How does a binder grip the side of a helical protein, where greasy side chains lie right beside charged and polar ones? It has to cover the first kind without leaving the second short of partners. Our target is a DUF6673 domain-containing protein from Oscillospiraceae, and our binder is a nanobody. The structures and binding effects here are model predictions, so experiments might tell a different story.

The target sequence: MRINGVELPLDLYDLETAGRVQKALCNLSQELGALERKDVDWCESLREQMGAICRFFDTAFGKGTARRLFGRRQNLRSGYDAVNEFFRAFYEIRSRPDML

The starting nanobody: QVQLQESGGGLVQAGGSLRLSCAASGHTDTINAIGWFRQAPGKEREFVGAINWSSGGTSYADSVKDRFTISRDNAKNTVYLEMNNLKPEDTAVYYCAARLFPGNIYRNQELYAYWGQGTQVTVSS

Computed backbone of the complex, before any changes:
């Protein structure tokens, strides 16, 4: 799949890859859910949300992936756009008729 | 890709009721949740409520809790927003949105990948 102009190969028939993706999904859900319930200041909330997104991509695709996607200037809008693009592509792969 | 179409908006007197529909088409088996959001003139878009696509579990904003109900017709890929005891402050454009992200994070509009065009609800006093 291609996100933010970066090619991110994803083979869901590889069990280790599927396991990493599943772990990344669970972690992101837990982290964002926990942040929704926290009483933290606005700036810290933004920082922690972006951190969770970066960890999602690094867990799913390997260390350094978030830096390739977002660079040094992290923008939370860009972070959420990348997450949504991941899921659009992820389900498109699974729903294609030429897949098993 | 998922396509969403809202309907059922209109003009209603305060204390009245309306039922909005959100019809989903395309790859609807990829939907994890449907959320309802609204935007009043000059205000930021805000969360109204959401329903988990498979479980039917719901979550509501405090301002509409006990007045609004979200349900799904499994046979029609349609989600409903039943709005009762409407108030002038409920006047807004109402949007439905589809979240593909798996999890129970309903209020964060940034996690919704697909959005309808919106339907106007106007509550007169």
């Amino acid at each position: 799949m291609r996100i933010n102009g970066v090619e991110l190969p994803l083979d869901l028939y590889d069990l280790e890859t599927a396991g990493r993706v599943q772990k990344a999904l669970c972690n992101l859900s837990q982290e964002l859910g926990a942040l929704e319930r926290k009483d933290v200041d606005w700036c810290e909330s933004l920082r922690e949300q972006m951190g969770a997104i970066c960890r999602f991509f690094d867990t799913a695709f390997g260390k350094g992936t978030a830096r390739r996607l977002f660079g040094r200037r992290q923008n939370l809008r860009s972070g959420y756009d990348a997450v949504n693009e991941f899921f659009r592509a992820f389900y498109e792969i699974r729903s294609r008729p030429d897949m098993l | 890709q998922v396509q969403l179409q809202e309907s059922g908006g209109g003009l209603v007197q305060a204390g009245g009721s309306l039922r909005l529909s959100c019809a989903a088409s395309g790859h609807t088996d990829t939907i994890n949740a449907i959320g309802w959001f609204r935007q009043a003139p000059g205000k930021e878009r805000e969360f109204v409520g959401a329903i988990n696509w498979s479980s039917g579990g719901t979550s509501y904003a405090d301002s509409v809790k006990d007045r609004f109900t979200i349900s799904r017709d499994n046979a029609k890929n349609t989600v409903y927003l039943e709005m009762n005891n409407l108030k002038p402050e409920d006047t807004a454009v109402y949007y439905c949105a589809a979240r593909l992200f798996p999890g129970n994070i309903y209020r964060n509009q940034e996690l919704y990948a697909y959005w309808g065009q919106g339907t106007q609800v106007t509550v007169s006093s």

We number each chain sequentially, without an antibody scheme. The nanobody meets the target's helices mainly through its CDR3 loop. Each mutant is compared with the reference, the best design so far, beginning with this one.

## Mutant 1: I105Y

In CDR3, I105 rests against target S29, L32 and G33. With tyrosine there, the nanobody is expected to be a weaker binder. No reliable pose emerges, so we can only infer that the ring is too bulky so close to the helix.

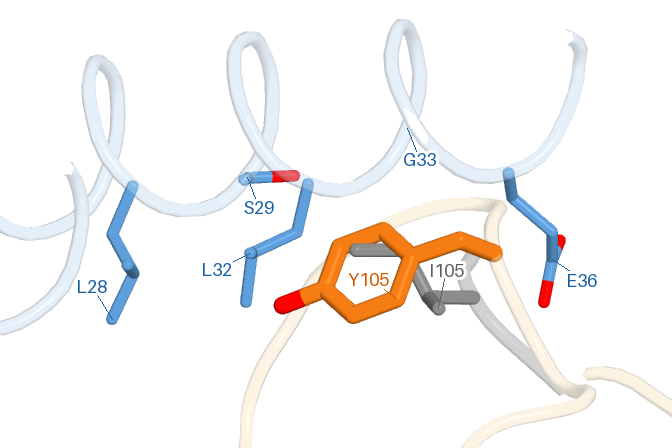
I105Y near target S29, L32 and G33, with the old side chain gray, the new one orange and the target's residues blue. Throughout, dashed lines are the polar contacts of just the one model drawn; a bond that most other predictions lack is treated as absent in the text.

## Mutant 2: T30L, I105T, Y106S

Now I105 changes along with CDR1's T30, which touches target Y91, and CDR3's Y106, which grazes target E36. The combination is predicted to be very damaging. Its placement is uncertain; threonine may be too polar beside target L32, but any of the three could be responsible.

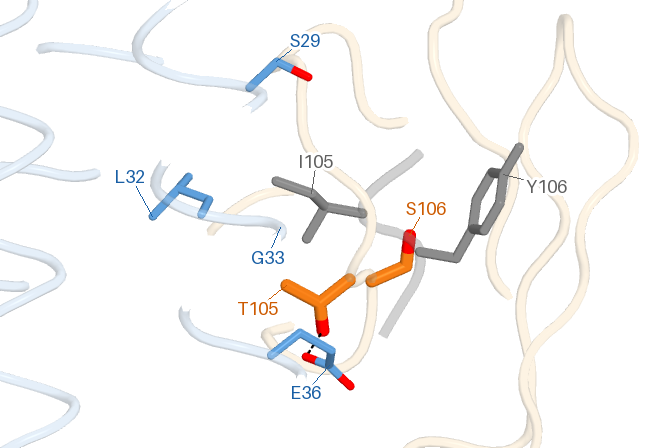
I105T and Y106S beside target S29, L32, G33 and E36.

## Mutant 3: L100G

CDR3's L100 lies against target F87, R88 and Y91, and its backbone hydrogen-bonds to Y91. Glycine is predicted to bind far worse, with no dependable pose. Removing the side chain probably uncovers the aromatic patch and loosens the loop.

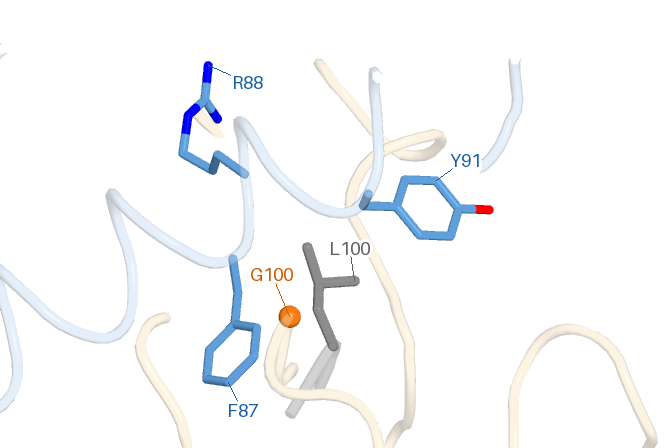
L100G with target F87, R88 and Y91.

## Mutant 4: L100Y, F101P, Y114Q

Here L100 changes with two CDR3 companions: F101, which contacts target L28, S29 and F87, and Y114, which leans on target R88. This mutant is far inferior by the score and has no convincing pose. Proline may distort the loop, though three altered contacts leave the cause open.

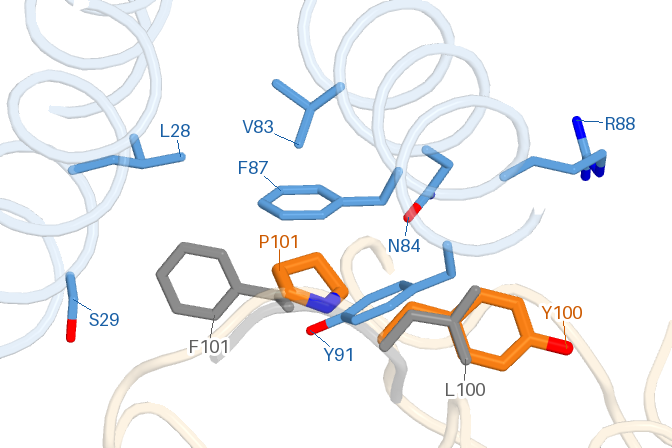
L100Y and F101P among target L28, S29, F87, R88 and Y91.

## Mutant 5: P102R

P102, in CDR3, sits on target F87. We expect a much weaker binder with arginine, and get no trustworthy pose. A compact ring that restrains the backbone gives way to a long, charged chain, likely a poor partner for phenylalanine here.

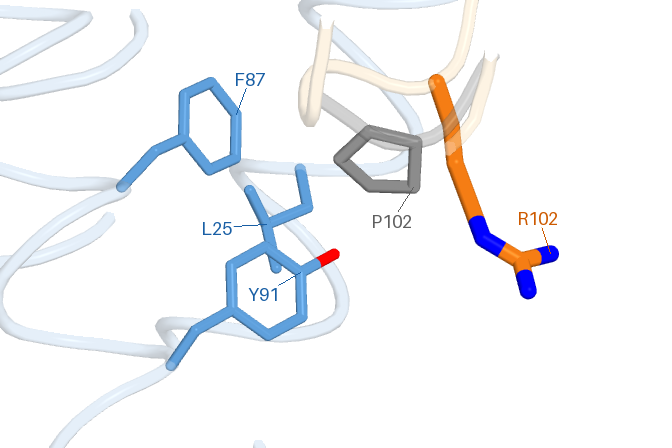
P102R near target L25, F87 and Y91.

## Mutant 6: T30I, L100F, E110T

T30 and L100 both touch target Y91, while CDR3's E110 contacts target Y80 and makes a backbone hydrogen bond to N84. Together, these mutations are predicted to be severely damaging. With the pose unresolved, crowding around target Y91 is only a guess.

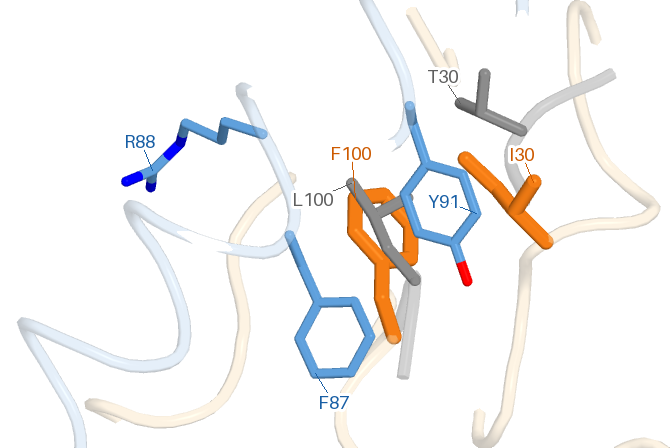
L100F and T30I beside target F87, R88 and Y91.

## Mutant 7: D29S, S54K, L111M

The nanobody's D29 in CDR1 and S54 in CDR2 make no consistent contact, whereas CDR3's L111 touches target L32 and Y80. This mutant is predicted to bind better and becomes the reference.

M111 keeps only Y80, the other two still make no steady contact, and the pose shifts. Binder F101 leaves target L28 and S29 and gains Y80 and V83, while binder P102 moves from target F87 to S29. The repacking may explain the gain, but we cannot credit one mutation.

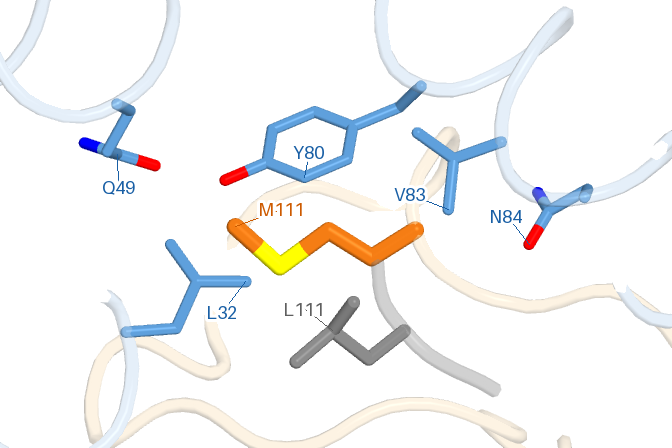
L111M among target L32, Q49, Y80, V83 and N84.

## Mutant 8: F101M

F101 now contacts target L32, Y80, V83 and F87. Methionine is inferior by the score. It keeps all but L32; binder P102 gains target L28 and F87, and binder N104 loses a hydrogen bond to the backbone of target G33. Perhaps the flexible chain fills the same space less firmly than the ring.

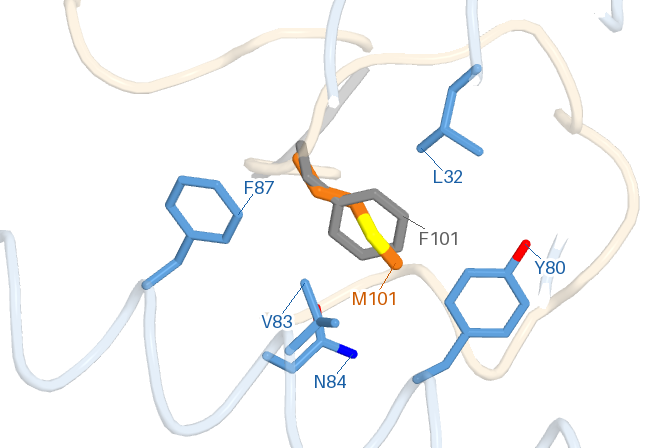
F101M with target L32, Y80, V83 and F87.

## Mutant 9: L100K

In this reference, L100 rests on target F87 and Y91. Lysine is expected to make a far weaker binder, and no clear pose is found. Its positive charge probably suits neither the aromatic patch nor nearby target R88.

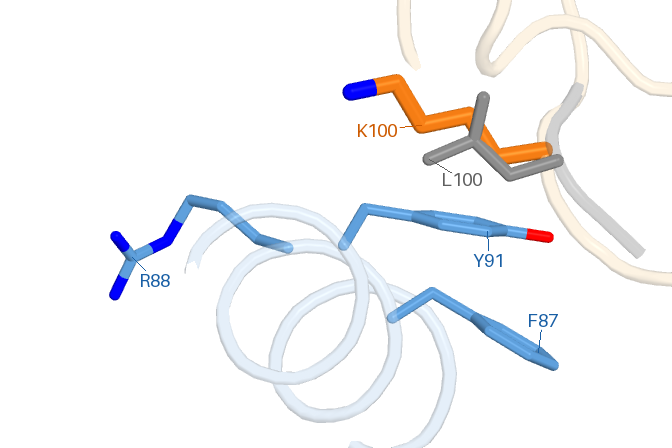
L100K facing target F87, R88 and Y91.

## Mutant 10: A113T

CDR3's A113 nestles against target N84, with a backbone hydrogen bond to R88. Threonine is predicted to bind much worse. We lack a reliable pose, but a branched side chain may prevent the close approach that bond needs.

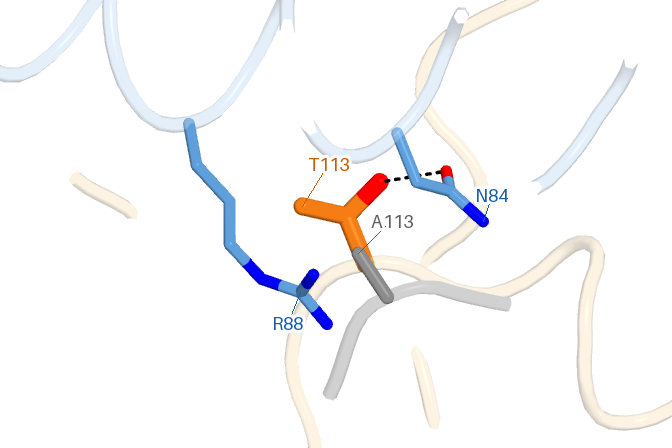
A113T next to target N84 and R88.

## Mutant 11: I105V, E110F, Y112K

I105 now touches target L35 and Q49. E110 forms a salt bridge with target R77 and a backbone hydrogen bond to N84, which CDR3's Y112 only brushes. The trio is predicted to be highly damaging, and its pose is uncertain. Losing the polar side chain at 110 could matter, as could either other mutation.

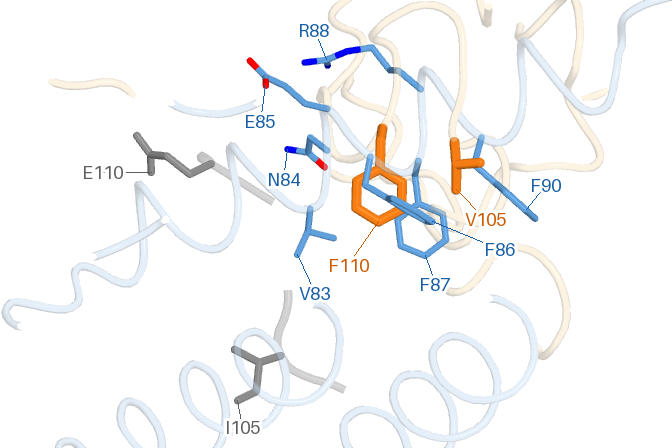
E110F and I105V, laid onto the earlier design's pose, with target V83, N84, F87 and R88.

## Mutant 12: E110N

This time E110, the partner of target R77, changes alone. Asparagine is predicted to be advantageous, and we carry it into the reference. The salt bridge goes, but N110 still touches R77, keeps the backbone bond to N84 and adds a hydrogen bond to target D81. A neutral amide likely fits beside both charges, whereas glutamate would repel the aspartate.

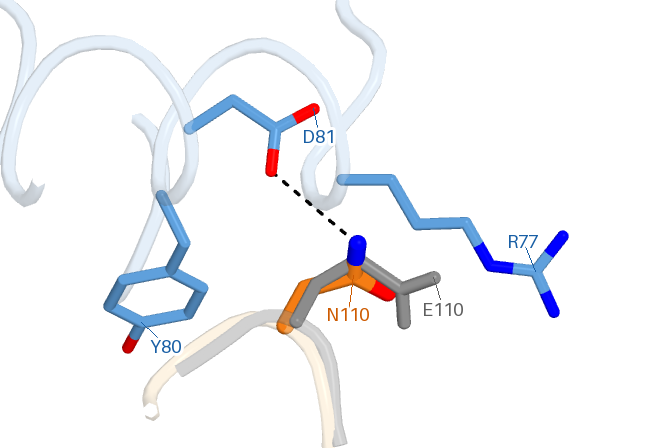
N110 replacing E110 beside target R77, Y80 and D81.

## Mutant 13: R99K

R99, in CDR3, has no lasting contact with the target. The lysine mutant is expected to be a weaker binder. K99 makes none either, but binder N104 loses its hydrogen bonds to target L32 and G33. Binder Q1, F101 and P102 gain contacts with target E92, L28 and F87, respectively. Arginine may help set the loop's shape.

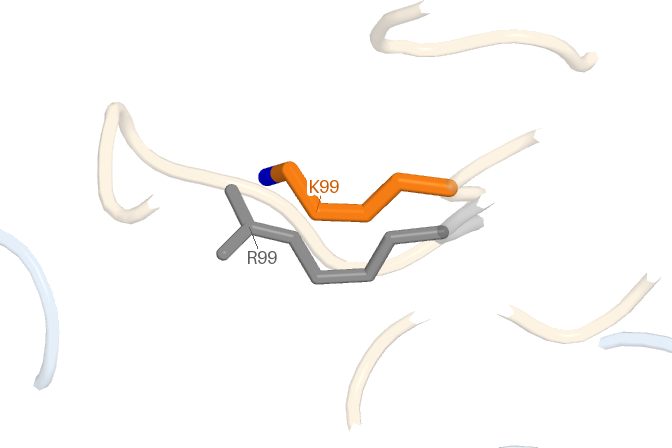
R99K, with no target residue close enough to draw.

## Mutant 14: N52R

CDR2's N52 also lacks a steady target contact. Arginine here is inferior by the score. It finds no partner on the target, and the contacts do not explain the loss.

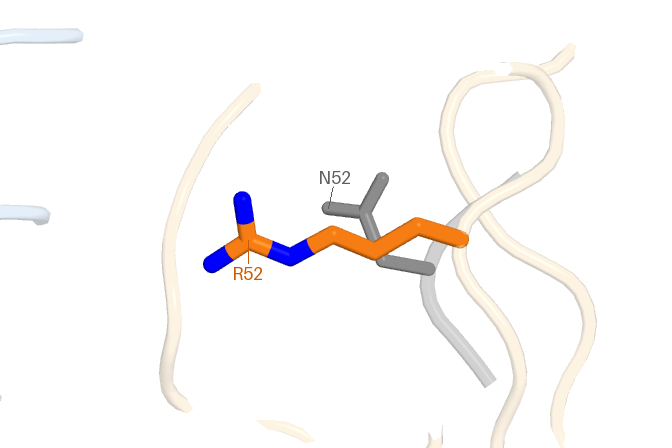
N52R, with no target residue near enough to show.

## Mutant 15: F101L

We return to F101, lying against target L32, Y80, V83 and F87. With leucine we expect a stronger binder, and this becomes the reference.

The pose shifts, and L101 contacts target L25, L28, S29 and F87. Binder H27 gains a hydrogen bond to target E92, and binder P102 trades packing on target S29 for a backbone hydrogen bond to it. Binder N104 loses its bonds to target L32 and G33, so those appear dispensable. Compact, branched leucine seems to settle toward L25 in a way that neither phenylalanine nor methionine does.

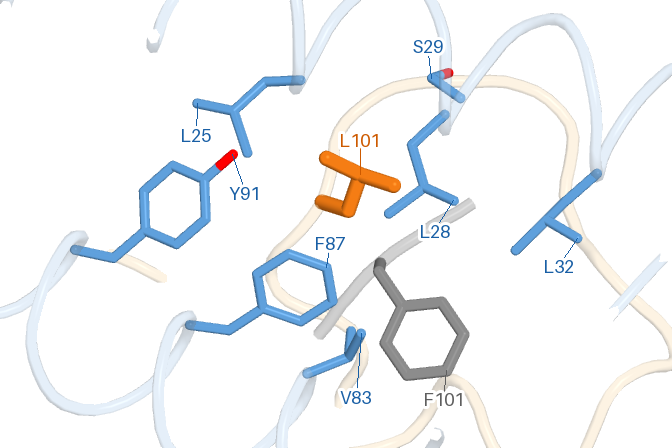
F101L among target L25, L28, S29, L32 and F87.

## Mutant 16: L101P, G103P, R107K

Within CDR3, L101 covers the patch around target L25, G103 skims target S29, and R107 hydrogen-bonds with target E36. The mutant is predicted to bind far worse and yields no credible pose. Prolines on both sides of binder P102 may overconstrain the loop, though lysine could contribute too.

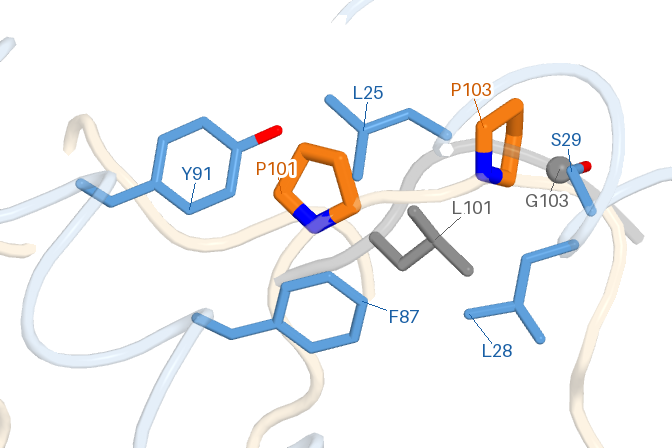
L101P and G103P near target L25, L28, S29 and F87.

## Mutant 17: L100Y, G103S, N108A

L100 touches target F87, R88 and Y91, G103 grazes target S29, and CDR3's N108 hydrogen-bonds to target E36 and Y80. By the score, this combination is greatly inferior.

Y100 keeps F87 and R88 but exchanges Y91 for N84, while S103 and A108 make no steady contact. Binder P102 and I105 gain target F87 and E36, but binder H27 loses target E92 and binder L101 loses target L25. Both displaced packing and lost hydrogen bonds plausibly contribute.

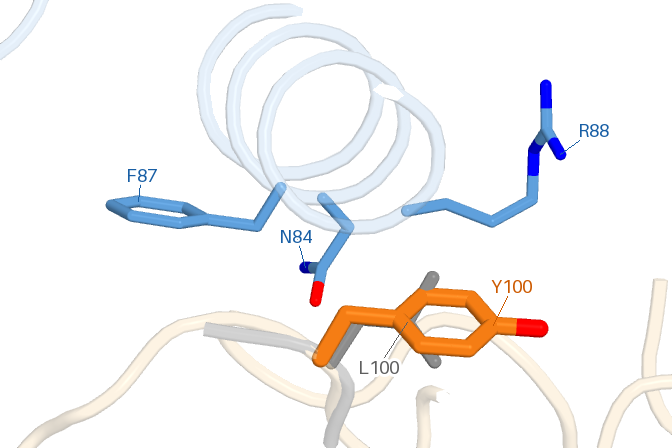
L100Y with target N84, F87 and R88, the old binder laid onto the new pose.

## What the target wants

The best design is mutant 15, carrying D29S, S54K, L111M, E110N and F101L. It is predicted to bind far better than the start, with a confidently modelled interface.

Its sequence: QVQLQESGGGLVQAGGSLRLSCAASGHTSTINAIGWFRQAPGKEREFVGAINWKSGGTSYADSVKDRFTISRDNAKNTVYLEMNNLKPEDTAVYYCAARLLPGNIYRNQNMYAYWGQGTQVTVSS

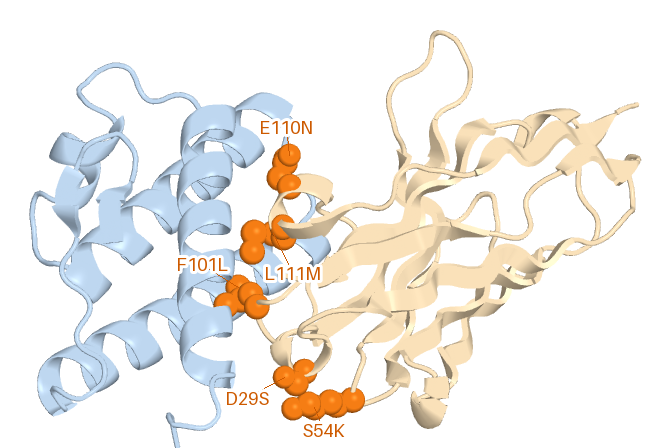
The final complex, with the target pale blue, the binder pale orange and side chains that differ from the start as orange spheres.

The predictions favor medium-sized nonpolar side chains at the centre: binder L100 on target F87 and Y91, L101 toward target L25 and L28, and I105 and M111 against target L32. They also favor keeping proline at binder 102, arginine at 99 and a small alanine at 113.

Around that centre, they favor hydrogen-bonding groups: binder H27 at target E92, R107 and N108 at target E36, and a neutral asparagine at 110 near target Y80 and N84. Of these, only 110 is tested alone.

They argue against glycine or lysine at binder 100, tyrosine at 105, arginine at 52 or 102, and methionine at 101. Aromatics at 100 and added prolines also fare badly, though only in combinations. On this surface, fit appears to count for more than bulk.